Side-chain replacements in a nanobody against a bacterial DUF6883 protein

The starting design was a 125-residue nanobody set against a bacterial DUF6883 domain-containing protein, with all three CDRs at the interface. Every structure and binding outcome here was predicted, not measured. Residues are numbered sequentially along each chain, not by an antibody scheme.

Target: MRIRPDATISRDKLVKYLLVSRPWDDKSVFLSRAGYTLANPDDLEHAIRELAASVGASEDARNEYGVFWRVEGELVGPLARLAVELIWMRRQINERFPFVALKPRRVPKKPAKPGDSHVA

Starting nanobody: QVQLVESGGGSVQAGGSLRLSCAASGSLSRFEGVGWFRQAPGKEREGVAALNTYSGKTYYADSVKGRFTVSLDNAKNTVYLQMNSLKPEDTALYYCAASYSFGFVFGDHYEIAYWGQGTQVTVSA

CDR3 lay across the target's strands, with Y100 against target D60, A61, F68 and I87, and the backbone of Y110 and I112 hydrogen-bonded to target N63. Binder F102 and Y59 met W24 in a target loop. Binder R30, E32 and E111 formed salt bridges with target D60, K27 and K13, respectively. This design was the first reference, and each mutant was made from the reference of the moment and compared with it.

1. The replacement Y114->W enlarged a CDR3 ring that rested on target A61. For this mutant, predicted binding was about unchanged. The tryptophan rested on the same alanine, so the extra ring surface apparently found little to cover. Y114 stayed.

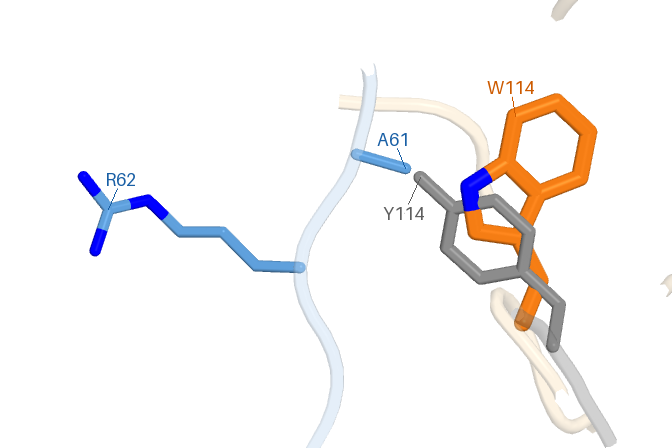
Y114->W beside target A61 and R62, with the old side chain gray, the new one orange and target residues blue. Throughout, dashed lines are the polar contacts of just the one model drawn; the discussion ignores those that don't recur across predictions.

2. Y59->W, S101->H, F102->I and I112->N came together. Y59 had touched target W24, S101 target A101, and F102 target W24 and D25, while the I112 backbone bonded to target N63. The modelled hold was neither tighter nor looser, and the reference stood. W59 and I102 still met target W24 and H101 reached target Y17, but the backbone bonds to target D25 and N63 were gone. Gains and losses may have cancelled.

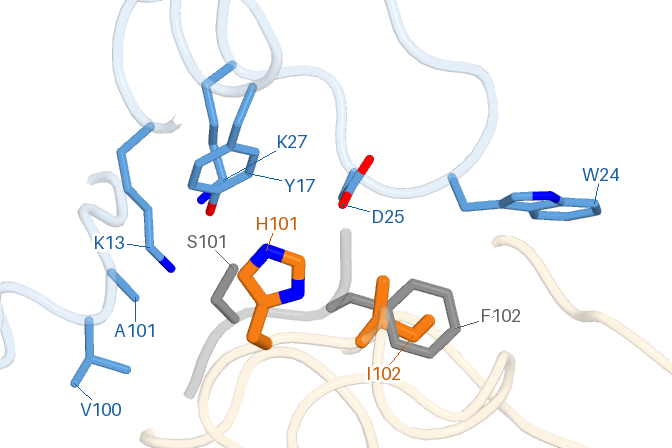
S101->H and F102->I among target Y17, W24, D25 and A101.

3. This mutant combined S101->Y, V105->Y, Y110->S and A113->P in CDR3. S101 had touched target A101, V105 had no steady partner, Y110 lay against target Y65, M89 and R91, and A113 only grazed the target. Against the reference, the mutant was predicted to bind far more tightly, and all four replacements were carried forward. Y101 covered target Y17, V100 and A101, Y105 met target R22, and P113 sat on target F68. S110 kept the contacts with target N63 and Y65 and hydrogen-bonded to target R91. More buried nonpolar surface plausibly helped, though no single replacement could be credited.

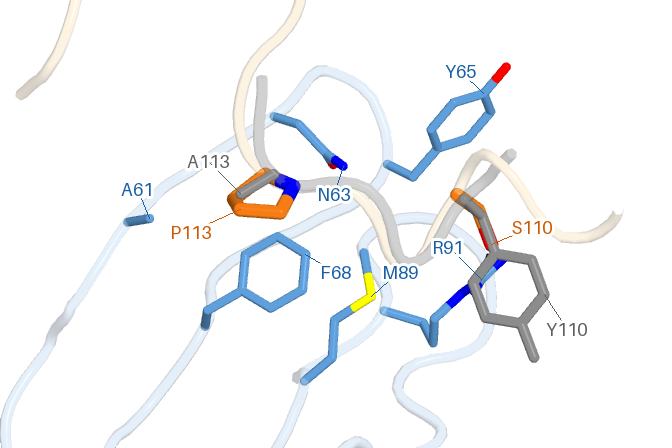
Y110->S and A113->P near target N63, Y65, F68, M89 and R91.

4. R30->N and F31->Y in CDR1 were joined by N52->L and Y59->F in CDR2. R30 had bonded to target D60 and K103, F31 brushed that lysine, N52 bonded to the backbone of target W24, and Y59 leaned on the same tryptophan. With these, the nanobody was expected to bind far less avidly, and none was kept. It could not be placed reliably, so no new contacts could be read. Losing the polar bonds of R30 or N52 was a possible cause.

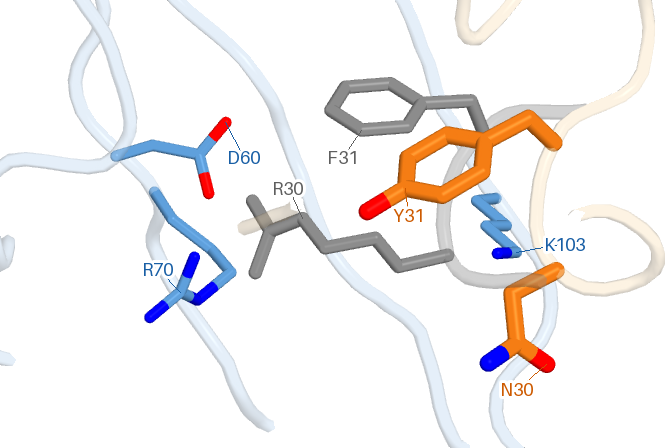
R30->N and F31->Y with target D60, R70 and K103.

5. Y100->F removed the hydroxyl from a CDR3 tyrosine that hydrogen-bonded to target D60 and lay against target F68 and I87. Predicted binding deteriorated, and the tyrosine stayed. The phenylalanine preserved the packing and even touched target K103, but lost the hydrogen bond. That suggested the bond from hydroxyl to carboxylate was worth having.

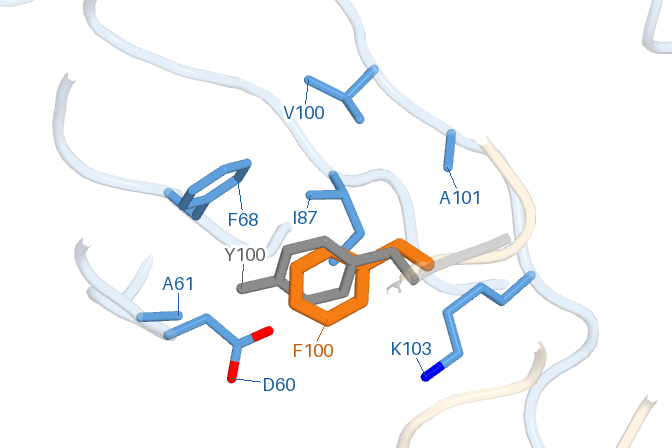
Y100->F amid target D60, F68, I87 and K103.

6. Y100->I, F102->I, Y105->W and Y114->F changed four CDR3 aromatics. Their target partners had been the D60, F68 and I87 patch, W24 and D25, R22, and A61, respectively. The computed hold was far looser, and the reference stood. No dependable pose emerged. Position 100 was a reasonable suspect, since isoleucine has neither ring nor hydroxyl, but the other replacements may have contributed.

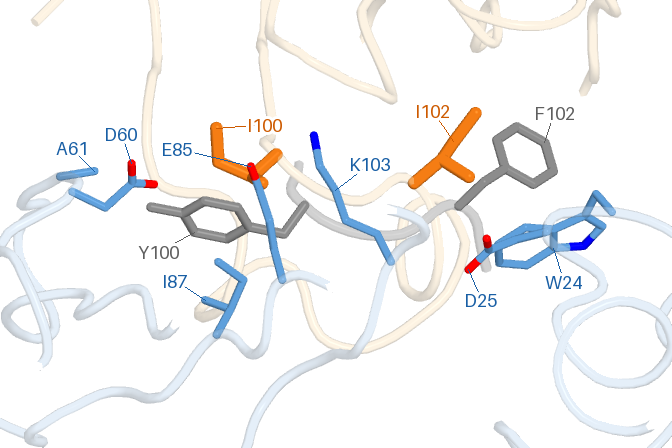
Y100->I and F102->I with target W24, D25, D60 and I87.

7. Next came R30->Y, F102->Y, S110->I and P113->Y. R30 had paired with target D60, F102 lay on target W24 and D25, S110 bonded to target N63 and R91, and P113 touched target F68. The mutant was predicted to bind far more weakly than the reference and was dropped. Its placement was too uncertain to interpret, although a lost salt bridge or crowding at binder positions 110 and 113 could have been responsible.

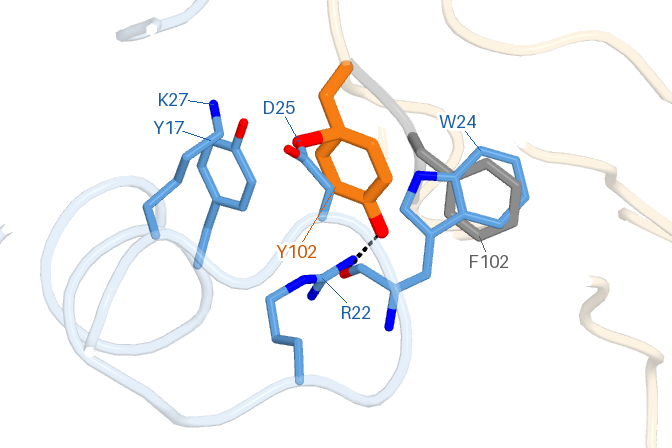
F102->Y near target R22, W24 and D25.

8. N52->K replaced the CDR2 amide that hydrogen-bonded to the backbone of target W24. With lysine there, the nanobody was expected to bind far less avidly, so N52 remained. K52 only skimmed target W24 and D25. A short amide probably fitted that backbone in a way the long, charged side chain could not, which was also consistent with the result for the mutant carrying N52->L.

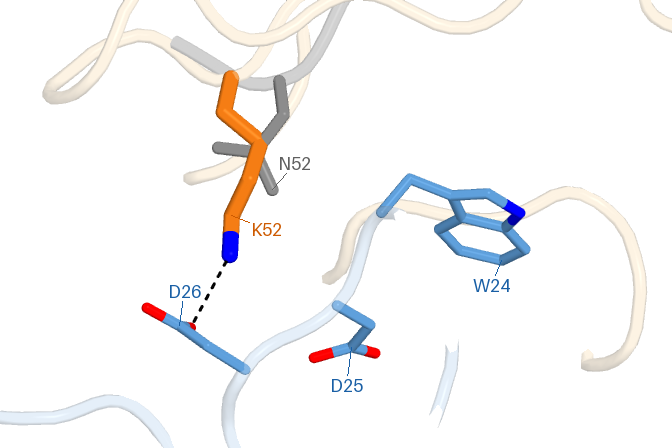
N52->K beside target W24, D25 and D26.

9. Y100->K put a flexible cation in place of the ring on target D60, F68 and I87. Predicted binding deteriorated sharply, and the reference stood. The lysine made no salt bridge with target D60, only a backbone hydrogen bond with target K103. The nanobody shifted, and R30 lost its bonds to both those residues. New contacts, including binder R45 with target E64, evidently did not compensate, suggesting that the tyrosine helped set the pose.

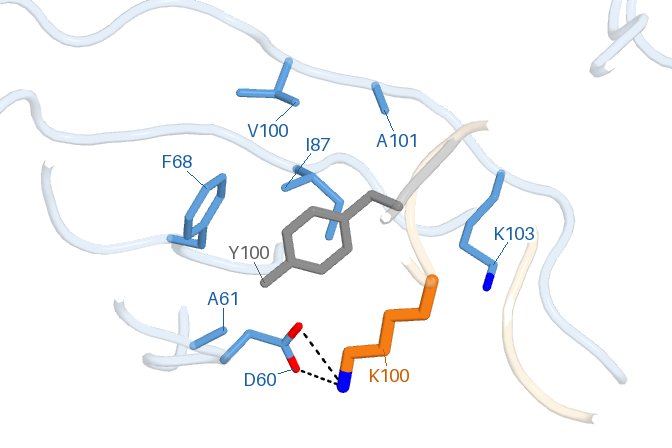
Y100->K amid target D60, F68, I87 and K103.

10. F31->M changed a CDR1 residue that only brushed target K103. The modelled hold was tighter, and this mutant became the reference. Methionine made just as little contact, but binder R30 gained a salt bridge with target E85 and binder E32 settled against target K103. The benefit was probably indirect, with a more flexible side chain letting its neighbours adjust.

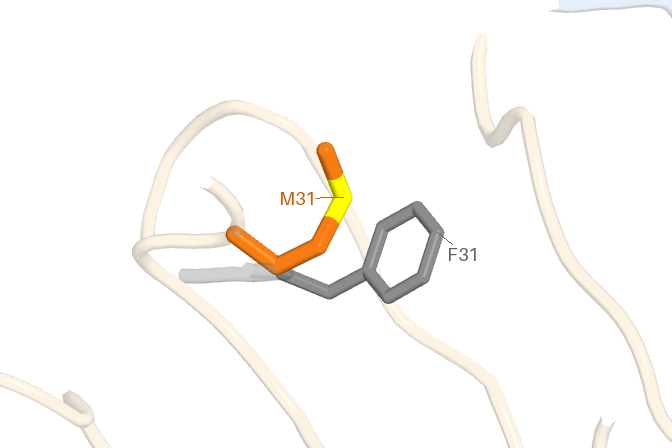
F31->M, with no target residue near enough to be drawn.

11. T53->S, G56->E, G103->L and P113->A were made together. T53 and G56 had no steady partners, G103 grazed target R22, and P113 sat on target F68. Mutant and reference were predicted to bind about equally, so nothing was carried forward. S53, E56 and L103 made no lasting contact and A113 hardly reached the target, while binder F102 gained a backbone bond to target R22 and binder Y105 met target W24. Either the proline mattered little or these gains offset its loss.

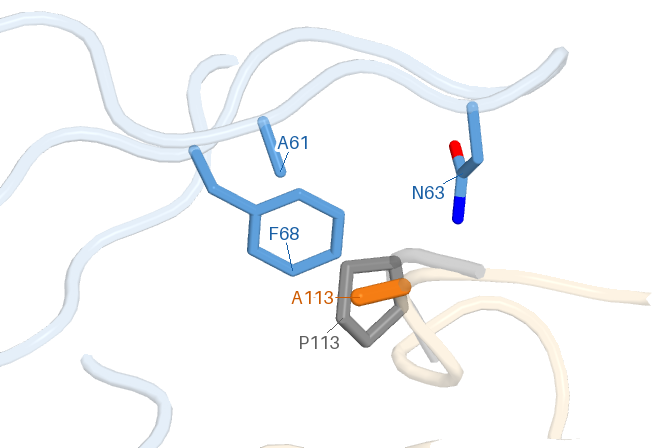
P113->A near target A61, N63 and F68.

12. K57->S shortened a CDR2 side chain that leaned on target W24. With serine, the nanobody was expected to bind much as before, and K57 stayed. Serine still touched the tryptophan, so neither the length nor the charge of lysine seemed necessary.

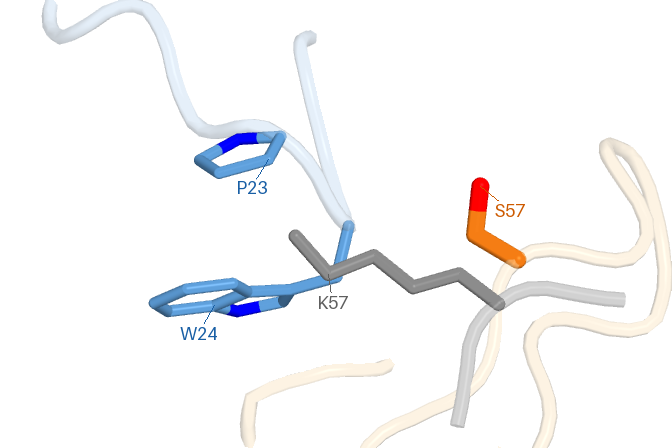
K57->S beside target P23 and W24.

13. S55->T added a methyl group to a CDR2 residue with no steady target partner. Predicted binding remained about the same, as did the reference. Threonine found no partner either, which probably explained the indifference.

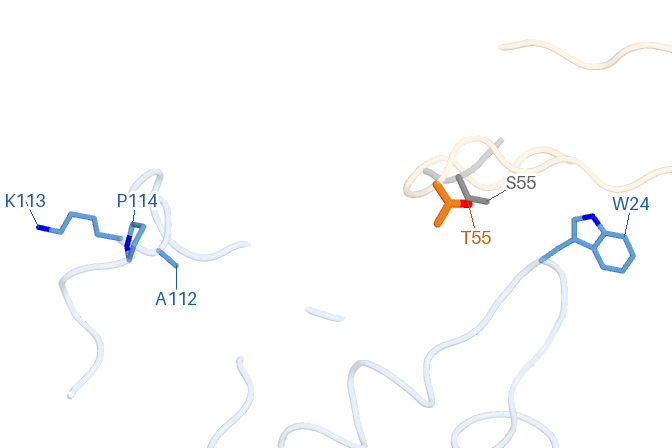
S55->T with target W24, A112, K113 and P114.

14. This mutant carried E32->W, K57->W, Y105->G and P113->M. E32 had paired with target K27 and touched target K103, K57 met target W24, P113 met target F68, and Y105 by then had no steady contact. The computed hold was looser, and the reference stood. W32 spread over target E85, I87 and A101 to K103, and W57 and M113 also added contacts, while G105 made none. However, the salt bridge to target K27 was gone and the pose shifted, breaking the backbone bonds from R30 to target K103 and from S110 to target N63. The added packing apparently did not repay those losses.

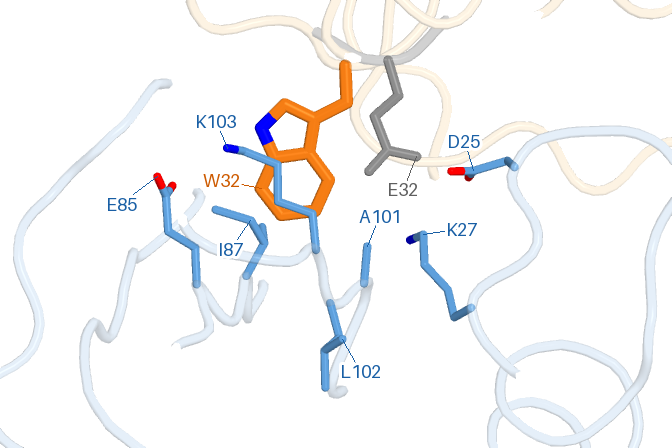
E32->W among target K27, E85, I87 and K103.

15. G103->N gave a side chain to a CDR3 glycine that grazed target R22. The mutant was predicted to bind more tightly than the reference and took its place. The asparagine had no steady target contact, but binder Y101 gained a hydrogen bond to target K13, and binder Y105 and the F102 backbone bonded to target R22. It may have favored a useful loop shape. Leucine here had accompanied the same F102 bond without net benefit, though among other replacements, so simply removing glycine might not have been enough.

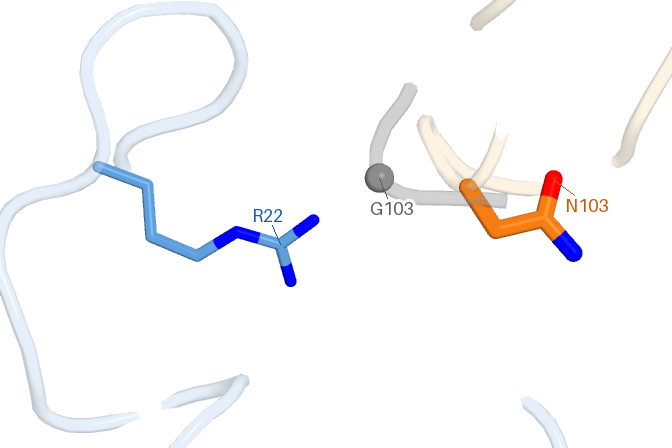
G103->N near target R22.

That last mutant was the best overall and was predicted to bind far better than the start, with a confidently modelled interface. It carried F31->M, S101->Y, G103->N, V105->Y, Y110->S and A113->P.

Final nanobody: QVQLVESGGGSVQAGGSLRLSCAASGSLSRMEGVGWFRQAPGKEREGVAALNTYSGKTYYADSVKGRFTVSLDNAKNTVYLQMNSLKPEDTALYYCAASYYFNFYFGDHSEIPYWGQGTQVTVSA

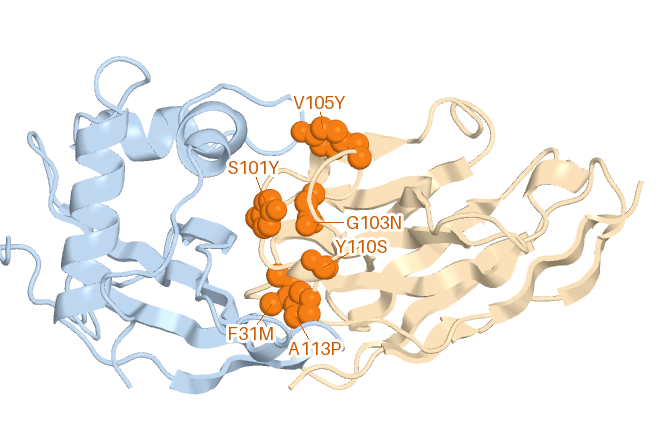
The final complex, with the target pale blue, the binder pale orange and side chains that differ from the start as orange spheres.

The predictions favored a binder that held both the target's strands and its W24 loop with well-placed polar groups. The clearest preferences were tyrosine at binder position 100, with its ring on target F68 and I87 and its hydroxyl on target D60, and asparagine at 52 for the backbone of target W24. Binder Y101, Y105, S110 and P113 were favored as a set, while M31 and N103 seemed to help through their neighbours. The salt bridges of binder R30, E32 and E111 persisted in the best design, although none was tested alone. Binder positions 55, 57 and 114 tolerated the single replacements tried. The predictions argued against lysine at 52 or 100, against removing the Y100 hydroxyl and, less directly, against trading established polar bonds for bulk.